# Designing a minibinder for an exported protein from Halobacteriovorax marinus

The target is an exported protein from Halobacteriovorax marinus, or possibly one domain of it.

Target sequence: MKTSLILLLLSFNTFAGKYVPVSEVPKNVNATIQNYFPESKIQAAELEKKFGANVYELKVKYKDILLEIEVNENGKLRDLELER

Starting binder: ETESLSISEDDDDNTITVKFEVEVDDDGDDDDYENMSLTFTFRIPKPGSDFDDISEKIEKFMVAALKAFIDFLETGNAEKFLSAIGGLIKKLAQ

Predicted complex (target, then binder):
């Protein structure tokens, strides 16, 4: 396996966003989550600003697993993290 | 036992980075284990120049890789998982 330089991490595992109510997560962002992770539930949301764009960092429960997912405000999935 | 998956885009390098970490623990050696951390890191040039098309391919790749990883966590079948990832990377590069 070729070892590429690991530029992992736009996903800084940072909690530096501002919490927002889950009900205020935009419909298109919520739709992205439901489209890819059916029957999941967003449990918490933070709004962050990265490179001049708003990004939602979501804690999503899917099949008894907690995911951390970043979605741009335009609905684009930017980051997926799972840790068990 | 610790398992993690991190997948992200890097617009600065025009790349996608996928990192899977599985810490293989012998169950009781916490202080000094040379310990297998199965780390699979793939740094793939973003295909094409059409940002909207590339973005959808990347999203599907991220989701499929996560689901394959969840299956690996449930079954322990590392060979199946690595094969699935290889196929996904090949598909992404098209």
């Amino acid at each position: 396996m070729k070892t590429s330089l690991i530029l992992l991490l736009l996903s800084f595992n940072t909690f530096a966003g501002k919490y927002v109510p889950v009900s205020e997560v935009p419909k298109n962002v919520n739709a992205t989550i439901q489209n890819y992770f059916p029957e999941s539930k967003i449990q918490a949301a933070e709004l962050e600003k990265k490179f001049g764009a708003n990004v939602y960092e979501l804690k999503v429960k899917y099949k008894d697993i907690l995911l951390e997912i970043e979605v741009n405000e335009n609905g684009k999935l930017r980051d997926l993290e799972l840790e068990r | 036992e610790t398992e993690s998956l991190s997948i992200s885009e890097d617009d600065d390098d025009n790349t996608i980075t996928v990192k899977f970490e599985v810490e293989v623990d012998d169950d009781g050696d916490d202080d000094d284990y040379e310990n297998m951390s199965l780390t699979f890191t793939f740094r793939i040039p973003k295909p094409g120049s059409d940002f909207d098309d590339i973005s959808e391919k990347i999203e599907k790749f991220m989701v499929a890789a996560l689901k394959a990883f969840i299956d690996f966590l449930e079954t322990g079948n590392a060979e199946k998982f690595l094969s699935a990832i290889g196929g996904l990377i090949k598909k992404l590069a098209q």

All structures here are modeled, and every effect on binding is a prediction rather than a measurement.

## 1. What does T2V/E9V/P45A do to the starting design?

This mutant is predicted to bind much better and becomes the current lead. In the binder's first strand, Glu9 forms a salt bridge with target Lys76, whereas Val9 makes a backbone hydrogen bond with target Arg78. The pose shifts, and binder Leu73 gains contact with target Leu82.

Valine favors strand geometry, so it may help extend the pairing between the two proteins. The credit cannot be assigned, though: position 2 only grazes the target before and after, and position 45 has no stable contact, but either could influence the binder's fold.

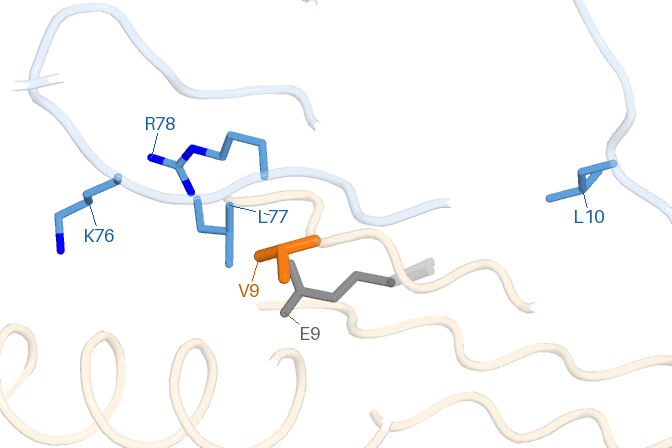
E9V near target Lys76, Leu77 and Arg78, with the old side chain in gray, the new one in orange and target residues in blue. Here and below, any dashes link polar atoms that lie close in one sampled model; the text goes by what most predictions agree on, which may be fewer bonds.

## 2. How does E3V/S8A compare?

It scores below the current lead and is set aside. Binder Glu3, in the first strand, holds target Arg84 through both a backbone hydrogen bond and a salt bridge. Uncharged Val3 keeps only the backbone bond. Further along, Ser8 rests against target Asp79, which Ala8 merely brushes, and the salt bridge from binder Asp11 to target Arg78 disappears. Lost charge pairing is a plausible cause.

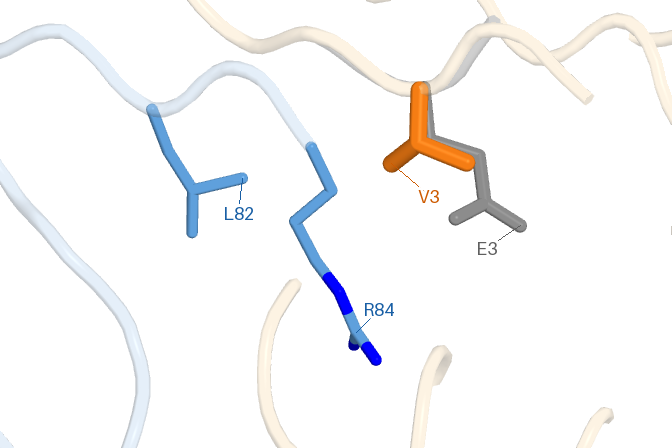
E3V beside target Leu82 and Arg84.

## 3. What happens with V63F/L66V?

The predicted effect is strongly negative, and the model cannot place the binder with confidence. Both residues lie on the binder's first helix. In the current lead, Val63 sits against target Tyr36 and Phe37, while Leu66 reaches target Phe37, Leu67, Leu80 and Leu82. Phenylalanine may crowd the first site, and valine may be too short to fill the second.

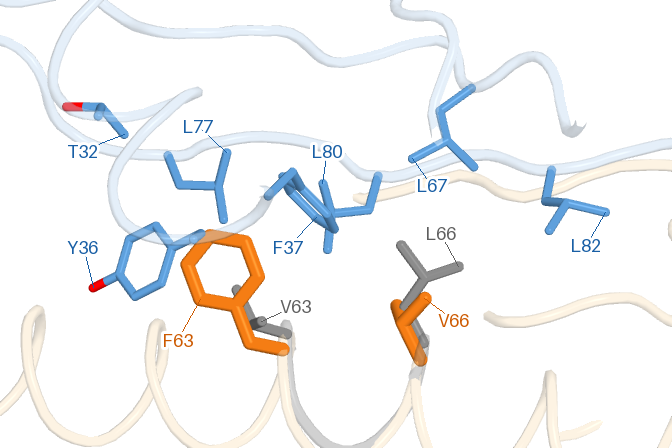
V63F and L66V laid onto the earlier pose, near target Tyr36, Phe37, Leu67, Leu80 and Leu82.

## 4. Where does V2T/S8A/L66Y land?

It lands far below the current lead, with no reliable pose. Binder Tyr66 would push a large ring and a polar hydroxyl into the hydrophobic patch that leucine occupies. That looks like the main problem, although Ala8 also removes the serine hydroxyl beside target Asp79, and Thr2 alters a strand position at the fringe of the interface.

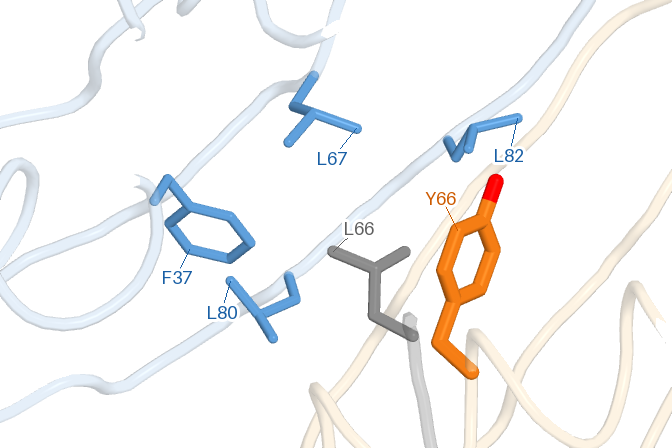
L66Y laid onto the earlier pose, among target Phe37, Leu67, Leu80 and Leu82.

## 5. What does the model make of E3Q/V9F/M62L?

By the model, this mutant is much less likely to bind, and no dependable complex emerges. Binder Gln3 has nearly the shape of glutamate but lacks the charge that pairs with target Arg84. Phe9 adds bulk where the strand bonds to target Arg78. On the helix, Leu62 replaces a flexible methionine that lies against target Asp79 and Leu80. Any of these could contribute.

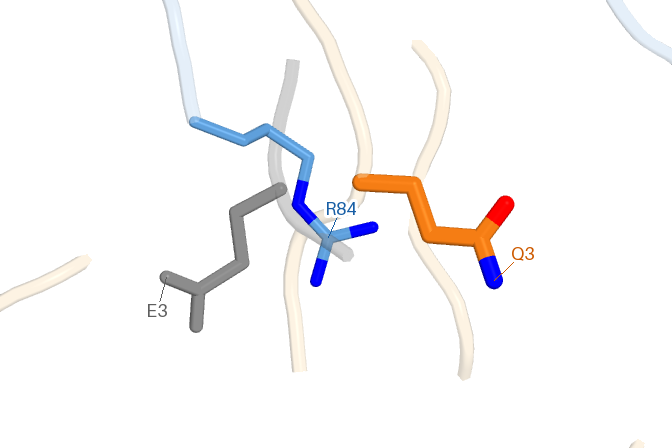
E3Q next to target Arg84.

## 6. How does L5M/I7H/E59V fare?

The combination is predicted to be very harmful, leaving the pose uncertain. Binder Leu5 and Ile7 make backbone hydrogen bonds with target Leu82 and Leu80. Methionine and histidine could make the same bonds, but may support the strand less well. On the binder's helix, Glu59 hydrogen-bonds to target Tyr36 and the backbone of target Leu77, which valine's hydrocarbon side chain cannot do.

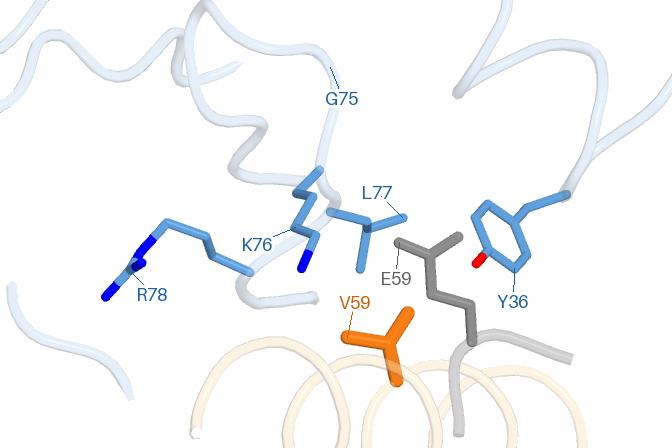
E59V near target Tyr36, Lys76 and Leu77.

## 7. What comes of E3Y/L38M?

The mutant is predicted to bind worse than the current lead. Binder Tyr3 retains the backbone bond to target Arg84 but gives up the salt bridge, as valine did. Binder Asp11 also loses target Arg78, and binder Leu73 loses Arg84. Position 38, in the third strand, has no lasting target contact as either residue, so the missing charge at position 3 is the likelier explanation.

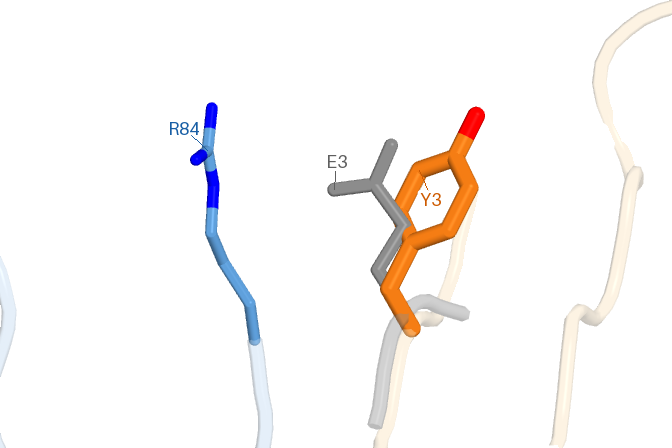
E3Y alongside target Arg84.

## 8. What is the effect of E23D/L66V/L73I?

The predicted effect is large and negative, with no trustworthy pose. Binder Val66 again shortens a side chain central to the hydrophobic patch. Ile73 moves the branch point of a helix residue that touches target Leu82 and Arg84. Both substitutes branch close to the backbone, which helices tolerate less well than leucine. Asp23 changes a second-strand position with no regular target contact.

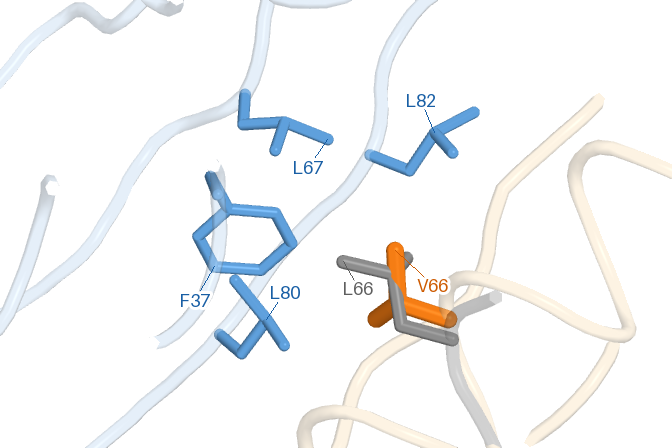
L66V facing target Phe37, Leu67, Leu80 and Leu82.

## 9. How does L5T/K19R/K67Q score?

It scores far below the current lead, and its placement is unresolved. Binder Lys67 hydrogen-bonds to the backbone of target Tyr36 and lies against target Phe37. Glutamine is shorter and neutral, so it may not manage both. Thr5 puts a smaller, more polar residue in the pairing strand, while Arg19 keeps the charge at a position without steady target contact.

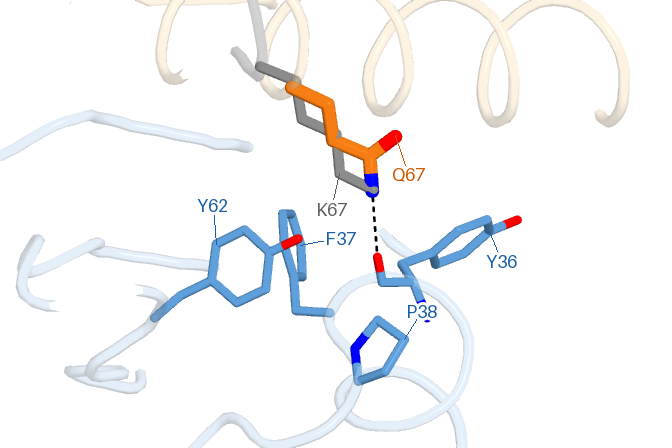
K67Q near target Tyr36, Phe37 and Pro38.

## 10. What follows from E1G/T41I?

This mutant is much more likely to bind, by the model, and it becomes the current lead. The contacts do not explain why. The binder's first residue only skims target Arg84 as either glutamate or glycine, and position 41 makes no stable target contact as threonine or isoleucine. Isoleucine might steady the binder's third strand, but that is conjecture.

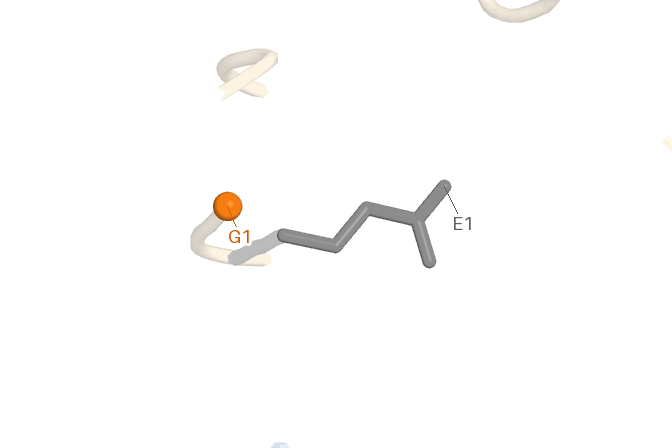
E1G, with no target residue close enough to be drawn.

## 11. How does E3R/S6Y/F69L measure up?

It is predicted to bind far worse, and the model settles on no convincing pose. Binder Arg3 places a positive charge by target Arg84, probably turning attraction into repulsion. Tyr6 adds a large ring where serine hardly reaches target Asp79, Leu80 and Glu81. On the helix, Leu69 removes the aromatic ring that rests on target Leu82.

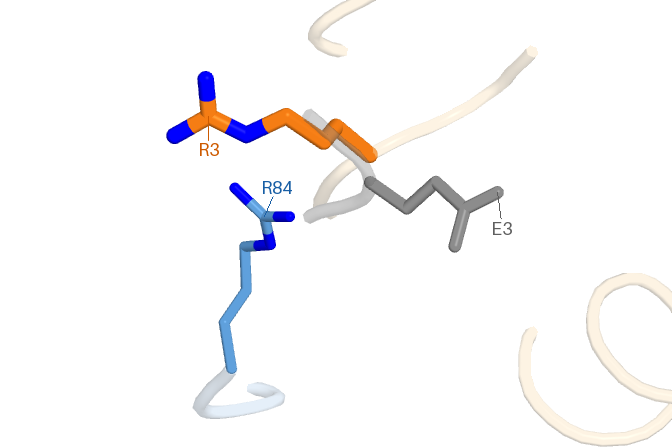
E3R opposite target Arg84.

## 12. What does S8T/E59W change?

The pair is predicted to be highly harmful, with no confident placement. Binder Trp59 is much bulkier than glutamate and lacks the carboxylate suited to hydrogen bonding with target Tyr36 and the backbone of target Leu77. Valine lacks it too, which suggests that this polar anchor matters. Thr8 keeps a hydroxyl near target Asp79, but its extra methyl group cannot be ruled out as a cause.

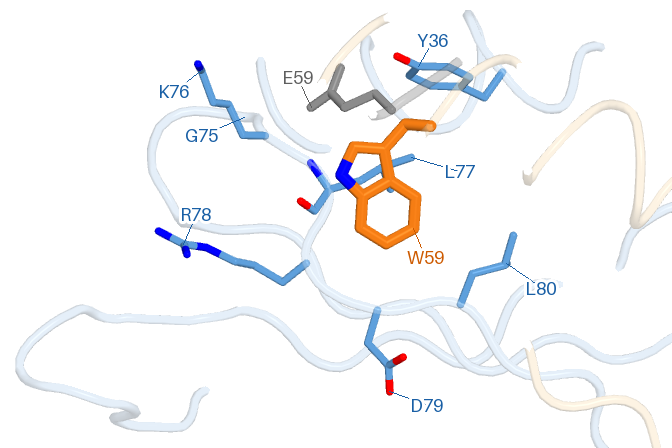
E59W among target Tyr36, Lys76, Leu77 and Leu80.

## 13. How does I7D/I70L/L73G turn out?

By the model, it is far less likely to bind, and the pose is in doubt. Binder Asp7 brings a charge and poor strand propensity opposite target Leu80. Leu70 reshapes the side chain that fits against target Tyr62, Ile65 and Leu82. Gly73 removes the side chain that touches target Leu82 and Arg84 and may loosen the helix. Both the strand and the helix could therefore suffer.

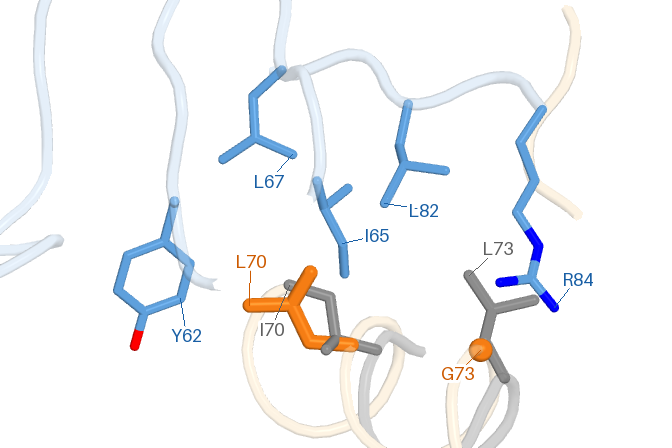
I70L and L73G laid onto the earlier pose, near target Tyr62, Ile65, Leu82 and Arg84.

## 14. What happens with S8F/V63S?

The mutant scores well below the current lead and yields no reliable complex. Binder Ser63 offers a small polar group to target Tyr36 and Phe37, where valine provides a hydrophobic surface. Taken with the phenylalanine mutant at position 63, this hints that both size and hydrophobicity matter. Binder Phe8, meanwhile, puts a bulky nonpolar ring beside the charged target Asp79.

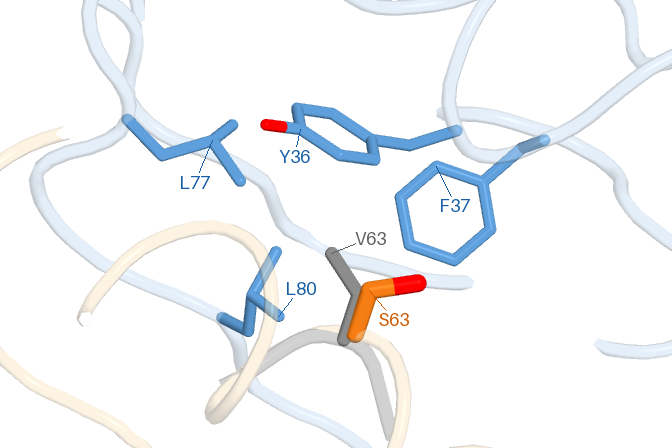
V63S laid onto the earlier pose, beside target Tyr36 and Phe37.

## 15. Where does E3L/S6I/I70K stand?

Its predicted effect is strongly negative, again without a credible pose. Binder Leu3 cannot form the salt bridge with target Arg84. Ile6 offers no polar partner to target Asp79 or Glu81. Lys70 would carry a charge into the largely hydrophobic site formed by target Tyr62, Ile65 and Leu82, which is likely to be costly.

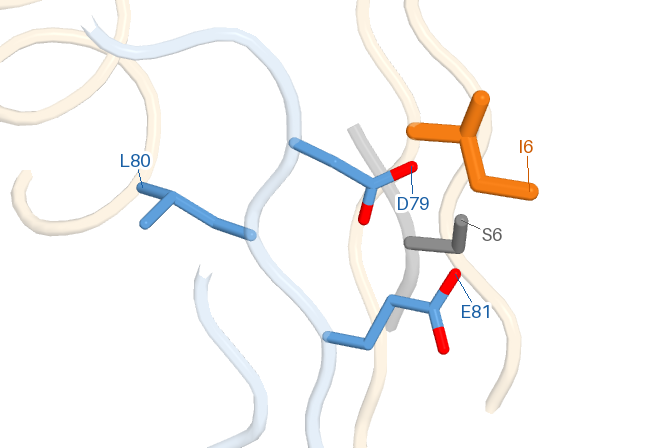
S6I across from target Asp79, Leu80 and Glu81.

## 16. What does L5F/S8G/L73F do?

It is predicted to bind much worse, though the model does give a pose to inspect. Binder Phe5 keeps the backbone bond to target Leu82, and binder Ile7 gains contact with target Leu80. However, Gly8 scarcely touches target Asp79, and Phe73 keeps target Arg84 but loses Leu82, as does binder Ile70. The larger rings may pry the helix away from Leu82, while glycine may weaken the strand.

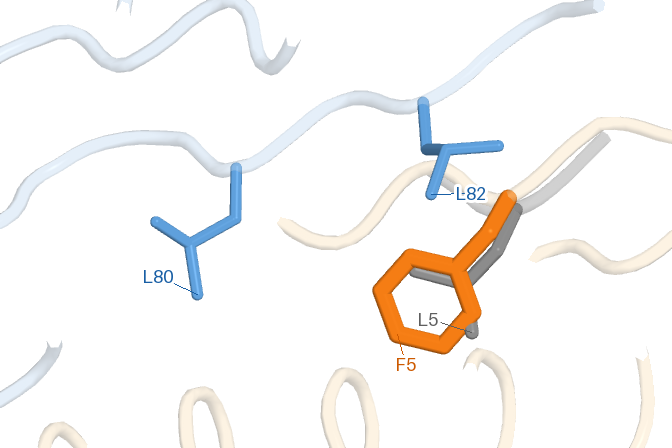
L5F near target Leu80 and Leu82, with the old binder laid onto the new pose.

## 17. How does S6R/S49P/S55Q compare?

This mutant is predicted to bind better and becomes the current lead. Binder Ser6 barely reaches the target, but Arg6 lies against target Asp79 and Glu81 and forms a salt bridge with Asp79. A long, positive side chain seems to suit this acidic spot in a way that tyrosine and isoleucine would not.

On the helix, Ser55 only grazes target Lys76, whereas Gln55 rests against it and hydrogen-bonds to the backbone of target Leu77. Loop position 49 has no stable target contact before or after. Either set of new contacts could account for the gain.

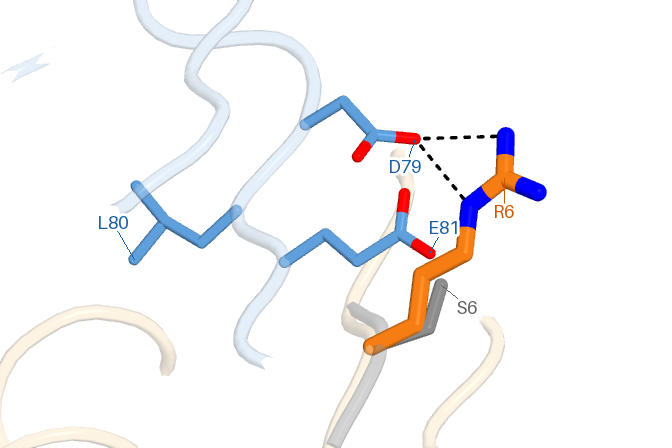
S6R by target Asp79, Leu80 and Glu81.

## What does this target want from a binder?

The best design carries T2V/E9V/P45A, E1G/T41I and S6R/S49P/S55Q. It is predicted to bind far better than the start, with a confidently modeled interface.

Final binder: GVESLRISVDDDDNTITVKFEVEVDDDGDDDDYENMSLTFIFRIAKPGPDFDDIQEKIEKFMVAALKAFIDFLETGNAEKFLSAIGGLIKKLAQ

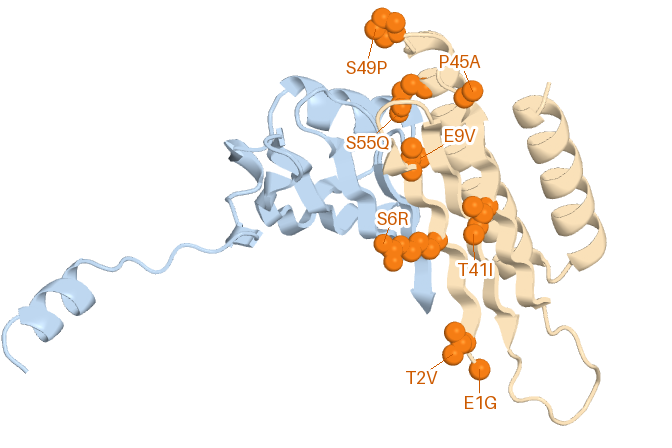
The final complex, with the target in pale blue, the binder in pale orange and side chains that differ from the start as orange spheres.

Every mutant combines several changes, so preferences at single positions are inferences. The predictions favor a binder strand that pairs with the target's last strand, with binder Glu3, Leu5, Ile7 and Val9 bonding to the backbone of target Arg84, Leu82, Leu80 and Arg78. Charges along it should complement the target: Glu3 for target Arg84, Arg6 for target Asp79 and Asp11 for target Arg78. Position 8 fares best as a small, polar serine.

They also favor a helix with closely fitted hydrophobic side chains. Binder Leu66 sits centrally against target Phe37, Leu67, Leu80 and Leu82, flanked by binder Met62, Val63, Phe69, Ile70 and Leu73. Polar residues secure the rim: binder Glu59 and Lys67 hydrogen-bond to target Tyr36, Gln55 and Glu59 to the backbone of target Leu77, and binder Asp52 pairs with target Lys76.

The model disfavors mutants that remove the acid at binder position 3 or 59, put glycine or aspartate in the pairing stretch of the strand, or change the size, branching or polarity of the helix's hydrophobic residues, especially Leu66.